The target was the DUF393 domain-containing protein from Bergeyella zoohelcum.

Target sequence: MSKNIFILYDEKCRFCTRFAHWATEKNSSLAIVPIRSKEAKQLLKKRGVHFIDLQTVYFIKEEKVNTRSLAIFNIAYHLPFPYRLLSVFKFLPRSFTDYCYKIFAKYRTKF

Starting minibinder sequence: DDDFFDFFGKFTYFLFAKFVKKLAKKNGNKETIKIIAAIIFKNADEEDKEEVEFFLEFVKKLIN

The two are predicted to dock like this:
């Protein structure tokens, strides 16, 4: 009801599920939503996102939707110290951080 | 509950602090703030203003 910050995560990925639960454990104001759920589709459609990448993490705050590395950094900014400092990487070029994200995402099932 | 993510977050703080202090030792405090600010402002937009202020103040505290 009062939650307006959402993390959409791949519920078929064990690592992604662990990350989402860890994030909301650190900040209970973050709502986690499985990406394949009806709720996730409604949240994204409402904000103009009609193509859903099932293998990416989404961060939603108000009307803004962030994906991949930027989503991770914005999630981290809402965590308590020292985890908040992970968001400093937001100020690196997005193409570089998304490249790193894609490599990590390709191999995440092995962790 | 999840030691992997806890460790990674704390390790990132440690690495960031070491990096900032190494720059300050090499270049002096004022120049270090200028270097970090230049990087942040190059890639920040207006919506990031509060976040930018947070990190610049944090850097100042680390080296003072």
């Amino acid at each position: 009801m009062s939650k307006n910050i959402f993390i959409l995560y791949d519920e078929k990925c064990r690592f992604c599920t662990r990350f989402a639960h860890w994030a909301t454990e650190k900040n209970s104001s973050l709502a986690i939503v499985p990406i394949r759920s009806k709720e996730a589709k409604q949240l994204l459609k409402k904000r103009g996102v009609h193509f859903i990448d099932l293998q990416t993490v989404y961060f939603i705050k108000e009307e803004k939707v962030n994906t991949r590395s930027l989503a991770i950094f914005n999630i981290a900014y809402h965590l308590p110290f020292p985890y908040r400092l992970l968001s400093v990487f937001k100020f690196l070029p997005r193409s570089f951080t998304d490249y790193c994200y894609k490599i990590f995402a390709k191999y995440r099932t092995k962790f | 509950d999840d030691d992997f993510f806890d460790f990674f977050g704390k390790f990132t703080y440690f690495l960031f602090a070491k990096f900032v202090k190494k720059l300050a030792k090499k270049n002096g405090n004022k120049e270090t703030i200028k270097i970090i600010a230049a990087i942040i402002f190059k890639n920040a937009d207006e919506e990031d203003k509060e976040e930018v202020e947070f990190f610049l103040e944090f850097v100042k505290k680390l080296i003072n």

All structures and binding effects described here were predicted by computation, and none was measured in a laboratory.

The first mutant changed the binder from E to D at position 50 and was predicted to bind about as well as the starting design. In the binder's third helix, E50 only grazed the target's Y77, and D50 did the same. Shortening such a peripheral side chain while keeping its charge apparently mattered little. The starting sequence remained the working design.

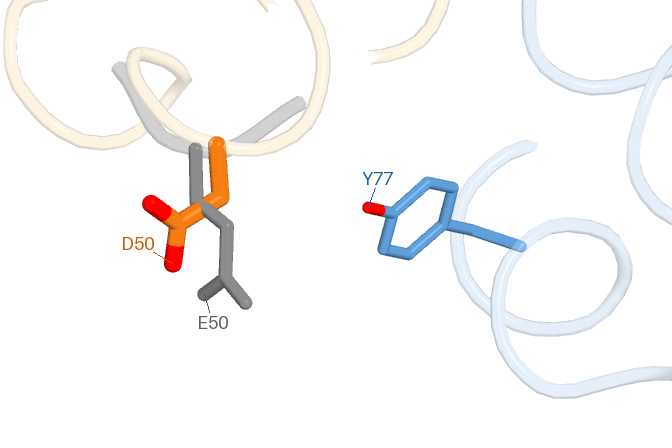
E to D at position 50 beside target Y77, with the old side chain gray, the new one orange and the target blue. Only one of the repeated predictions is pictured each time, with dashes for its possible hydrogen bonds; the discussion ignores those that don't recur across predictions.

Changing F to E at position 5 together with V to L at position 52 was expected to weaken binding severely. F5, in the binder's first helix, had nestled against target F15, R18, F19 and W22, while V52 in the third helix met target F91. The mutant could not be placed on the target reliably, so its contacts were unknown. A carboxylate in a largely aromatic patch was a plausible cause, although neither change was tested alone. Both were discarded.

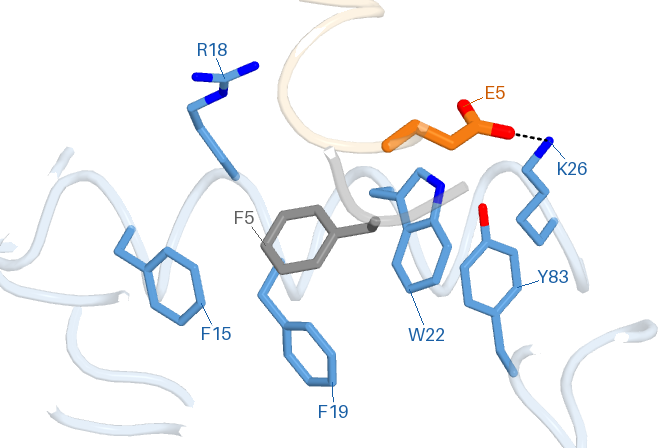
F to E at position 5, with target F15, R18, F19, W22, K26 and Y83.

The next mutant combined E to M at position 51 with F to Y at position 55, and the computed verdict was beneficial. In the binder's third helix, M51 gave up a salt bridge to target K90 but lay against that lysine, still touching target Y77 and F91. The binder's Y55 kept the ring contacts with target L85, V88 and F91 and added hydrogen bonds to S87 and the backbone of R84 and V88. Tyrosine suits a site where polar groups lie among nonpolar side chains, though the gain could have come from either change. Both entered the working design.

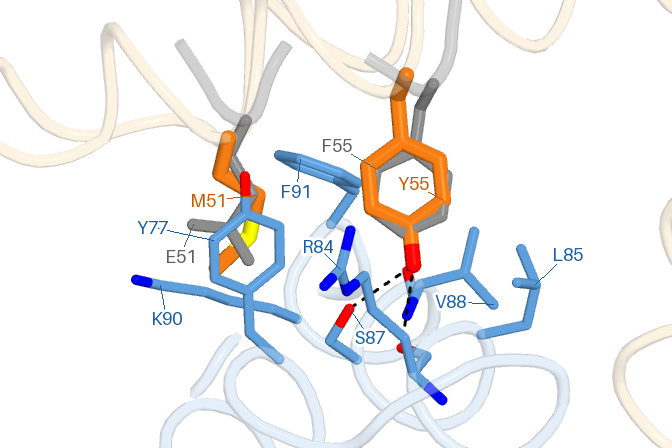
F to Y at position 55 and E to M at position 51, with target Y77, R84, L85, S87, V88, K90 and F91.

With F to L at position 4 and F to M at position 16, the design was modelled as a poorer binder than the working design. In the binder's first helix, M16 preserved the contacts with target L85 and V88, whereas L4 lost hold of target F15. Nearby, the binder's D6 lost its bonds to target W22 and K26. This suggested, without isolating it, that the ring at position 4 helped seat the start of the helix. Neither change was kept.

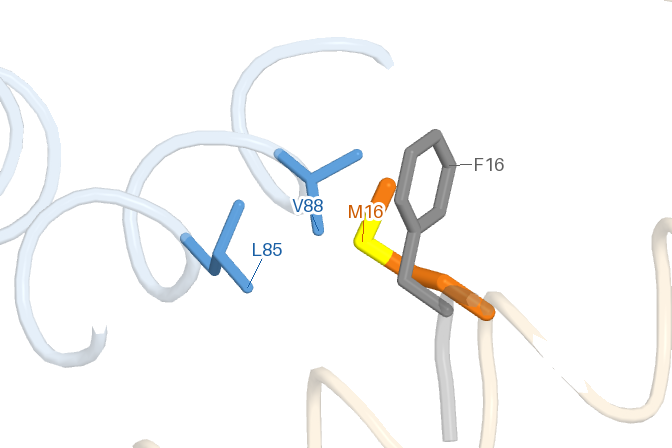
F to M at position 16, with target L85 and V88.

The mutant with Y to I at position 55 was predicted to bind far less tightly than the working design. Isoleucine still touched target V88 and F91, but lost L85 and every hydrogen bond the tyrosine had made. A short, branched hydrocarbon seemed to lack both the reach and the polarity for this site, and Y55 stayed.

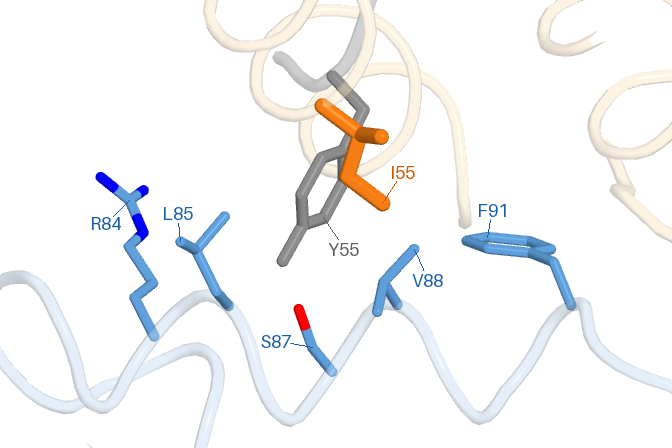
Y to I at position 55, with target R84, L85, S87, V88 and F91.

Changing F to H at position 16 was expected to weaken binding greatly. The phenylalanine had covered target L85 and V88, while histidine met only V88. These aliphatic side chains offer a polar ring no hydrogen bonds to replace those it makes with water, which probably compounded the lost contact. The change was rejected.

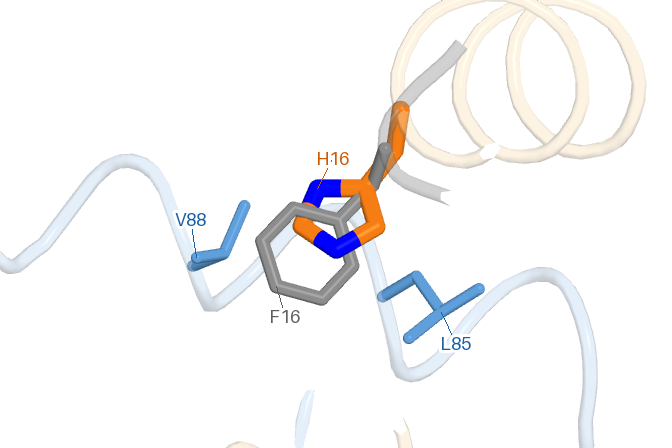
F to H at position 16, with target L85 and V88.

For D to E at position 2, the computed verdict was detrimental. In the binder's opening loop, D2 had formed a salt bridge with target R18 and rested on W22. Glutamate kept the tryptophan contact but lost the bridge and came close to the target's E25. The extra methylene appeared to carry the charge from an attractive neighbor toward a repulsive one, and D2 was retained.

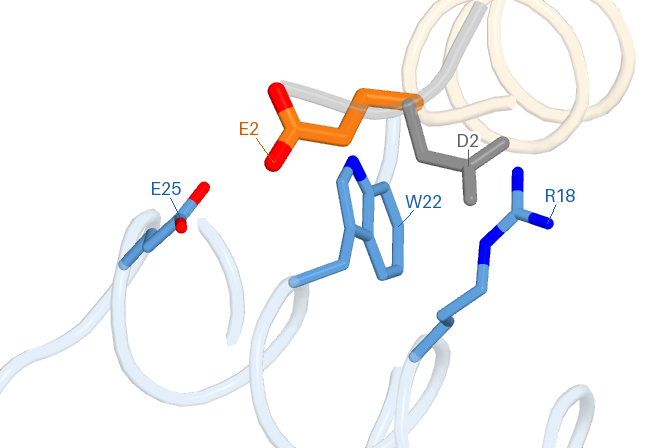
D to E at position 2, with target R18, W22 and E25.

With F to V at position 54, the design was predicted to be a much poorer binder. The ring had extended from the third helix onto target Y77 and R84, which valine scarcely reached. Elsewhere the binder's N43 lost target F91 and its Y13 lost target F81, although its F41 gained contact with F91. Removing the large side chain may have shifted the whole binder. The working design kept F54.

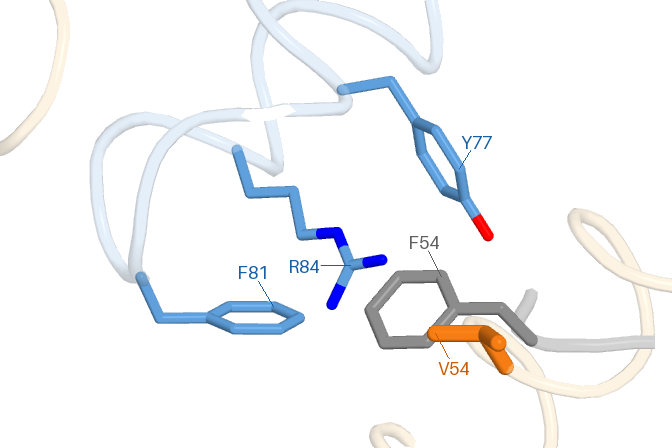
F to V at position 54, with target Y77, F81 and R84.

The mutant with Y to W at position 55 was predicted to bind far less tightly than the working design. Tryptophan retained the contacts with target L85, V88 and F91 and a hydrogen bond to S87, but made none to the target's backbone. The binder's distant D2, F4 and F5 also lost contacts, suggesting that the larger ring fitted only at the expense of the overall pose. It was not adopted.

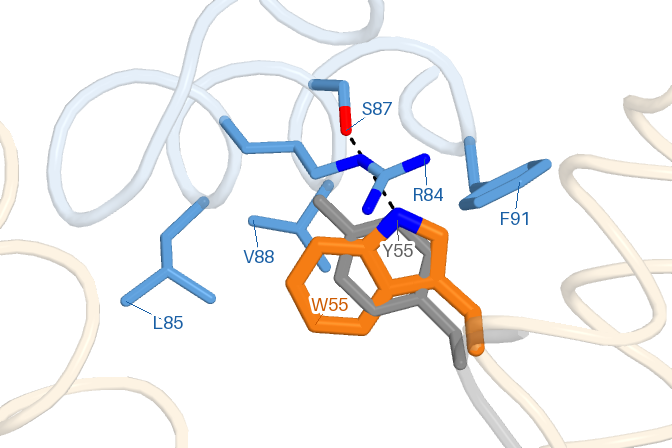
Y to W at position 55, with target R84, L85, S87, V88 and F91.

Together, D to N at position 1, D to V at position 6 and I to L at position 40 were expected to weaken binding sharply. The binder's N1 lost the aspartate's bonds to target E25 and K26. Its V6 still touched target Y83 but could neither hydrogen-bond to W22 nor pair with K26. In the second helix, L40 met target F91 as isoleucine had. Stripping the target lysine of its acidic partners was a plausible explanation, and all three changes were dropped.

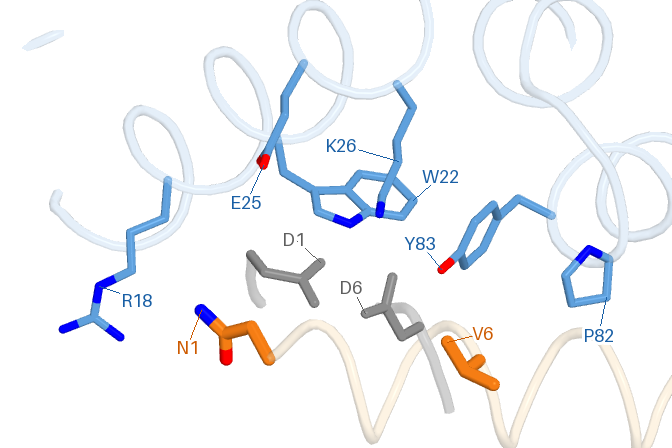
D to V at position 6 and D to N at position 1, with target R18, W22, E25, K26, P82 and Y83.

For K to Y at position 10 with F to L at position 16, the computed verdict was beneficial. The lysine had touched only target Y83, whereas tyrosine also covered P82, a favorable kind of pairing between an aromatic ring and proline. Farther along the first helix, L16 kept target L85 and V88, and the binder's T12 gained L85. Position 16 thus seemed not to need a ring, although the credit could not be divided. Both changes were carried forward.

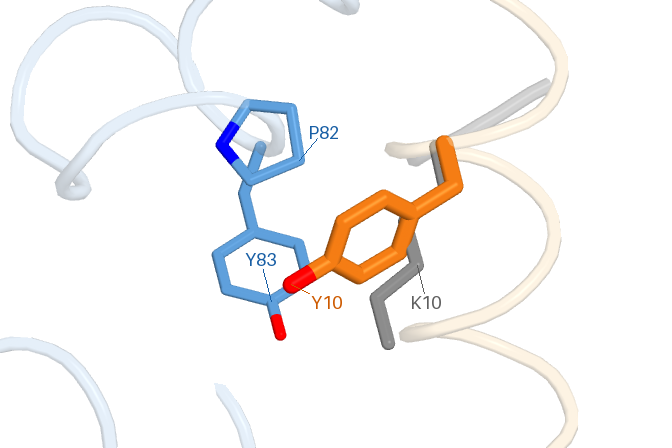
K to Y at position 10, with target P82 and Y83.

With D to S at position 1, D to P at position 2 and D to E at position 6, predicted binding was about on par with the working design. The binder's S1 and P2 only brushed target R18 and W22, respectively, where the aspartates had made firmer contact. Its E6 reproduced the interactions of D6 with target W22, K26 and Y83. Either the loop contacts mattered little or opposing effects cancelled. The working design was unchanged.

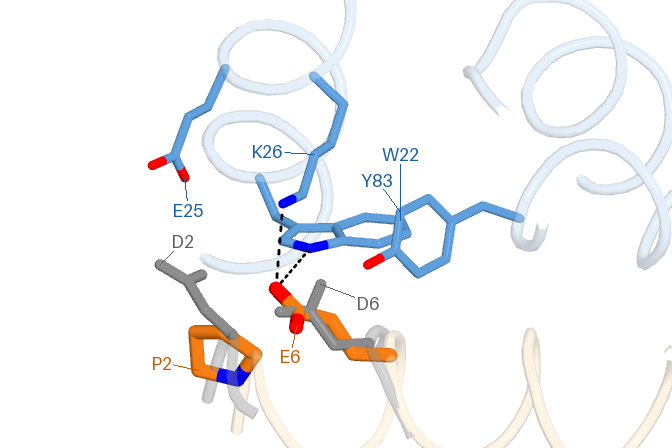
D to E at position 6 and D to P at position 2, with target W22, E25, K26 and Y83.

The mutant with F to S at position 8 and F to Q at position 54 was predicted to bind far less tightly than the working design. Position 8 only skimmed target L86 with either side chain. The binder's Q54 touched and hydrogen-bonded to target Y77 but lost the ring's contacts with R84 and L85. As with valine, position 54 seemed to need a broad aromatic face, though losing F8 might also have unsettled the binder's own fold. Both changes were set aside.

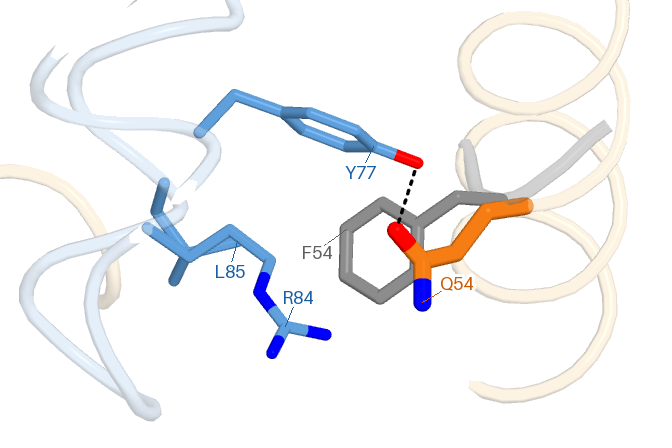
F to Q at position 54, with target Y77, R84 and L85.

Changing D to S at position 1 alone was expected to improve binding. The residue's backbone hydrogen bond moved from target R18 to E25. Earlier models had put the aspartate close to that glutamate, so a neutral serine may have let the chain end approach with less repulsion. S1 joined the working design.

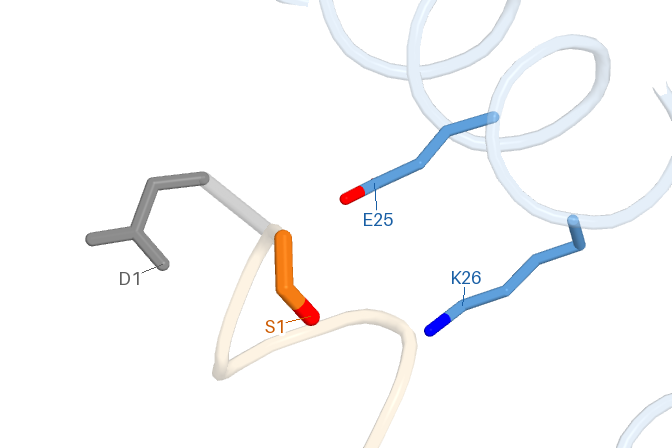
D to S at position 1, with target E25 and K26 and the old binder laid onto the new pose.

For D to Y at position 6 with E to D at position 47, the computed verdict was detrimental. Tyrosine lay against target P82 and Y83 but forfeited the hydrogen bonds to W22 and Y83 and the salt bridge to K26. The binder's S1, D2 and F4 also lost contacts, while D47 in the third helix settled against target K64. The added packing apparently did not repay the lost polar interactions, and neither change was kept.

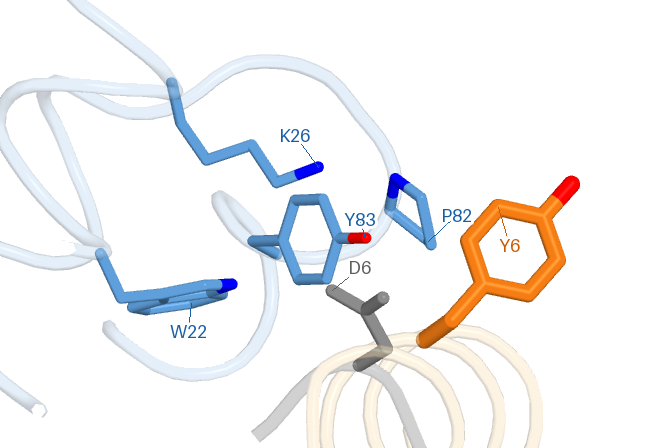
D to Y at position 6, with target W22, K26, P82 and Y83.

With D to E at position 6, F to L at position 11 and Y to H at position 55, the mutant was modelled as a better binder than the working design. The binder's E6 kept only the salt bridge to target K26, and position 11 had no lasting contact before or after. Its H55 still lay against target L85 and V88 and hydrogen-bonded to S87 and the V88 backbone, but lost F91 and the other backbone bonds. Although the binder's L16 gained target F89 and its D48 gained target F91, the contacts did not readily explain the improvement. All three changes were adopted.

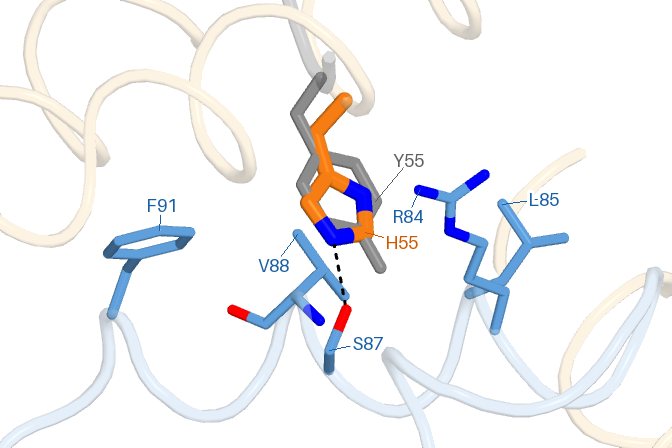
Y to H at position 55, with target R84, L85, S87, V88 and F91.

The mutant with K to E at position 30 was predicted to bind about as well as the working design. Neither side chain, in the binder's second helix, made lasting contact with the target, which probably explained why reversing the charge mattered so little. K30 stayed.

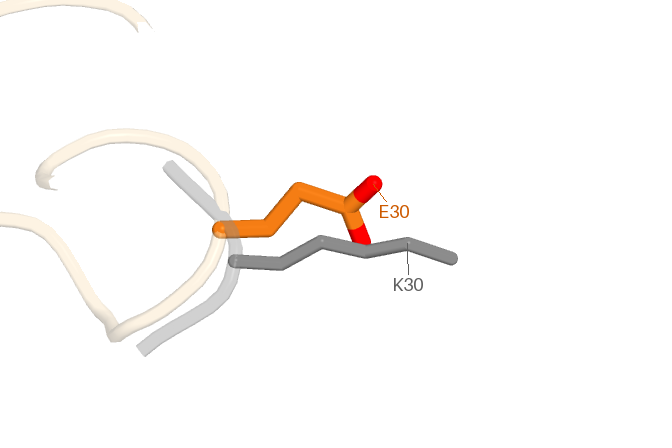
K to E at position 30, with no target residue near enough to be drawn.

The best design overall carried S1, E6, Y10, L11, L16, M51 and H55 in place of the original residues. It was predicted to bind far better than the starting design, with a confidently modelled interface.

Final sequence: SDDFFEFFGYLTYFLLAKFVKKLAKKNGNKETIKIIAAIIFKNADEEDKEMVEFHLEFVKKLIN

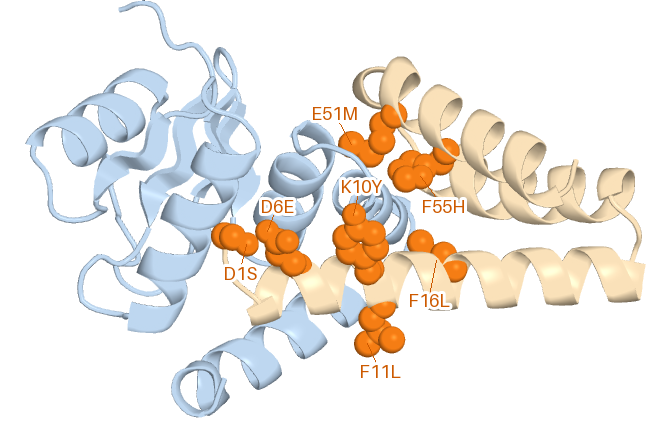
The whole final complex, with the target pale blue, the binder pale orange and the side chains that differ from the start as orange spheres.

The predictions favored a binder whose first and third helices covered the target's largely nonpolar stretch from F81 to F91. Binder position 54 did best with phenylalanine against target Y77, R84 and L85, and designs with valine or glutamine there fared far worse. Position 55 favored a single ring able to hydrogen-bond to target S87 and the nearby backbone: tyrosine and histidine each appeared in an improved mutant, whereas isoleucine and tryptophan were costly. Position 16 called for a nonpolar side chain such as leucine or phenylalanine over target L85 and V88, with histidine to be avoided. The binder's Y10 and M51 also suited this surface, though neither was tested alone.

Against the target helix bearing F15, W22 and K26, the predictions favored keeping the binder's F4 and F5 and an acidic residue at position 6 to pair with the lysine, all inferred from combined changes. Near the target's E25, they preferred serine to aspartate at binder position 1 and disfavored glutamate at position 2.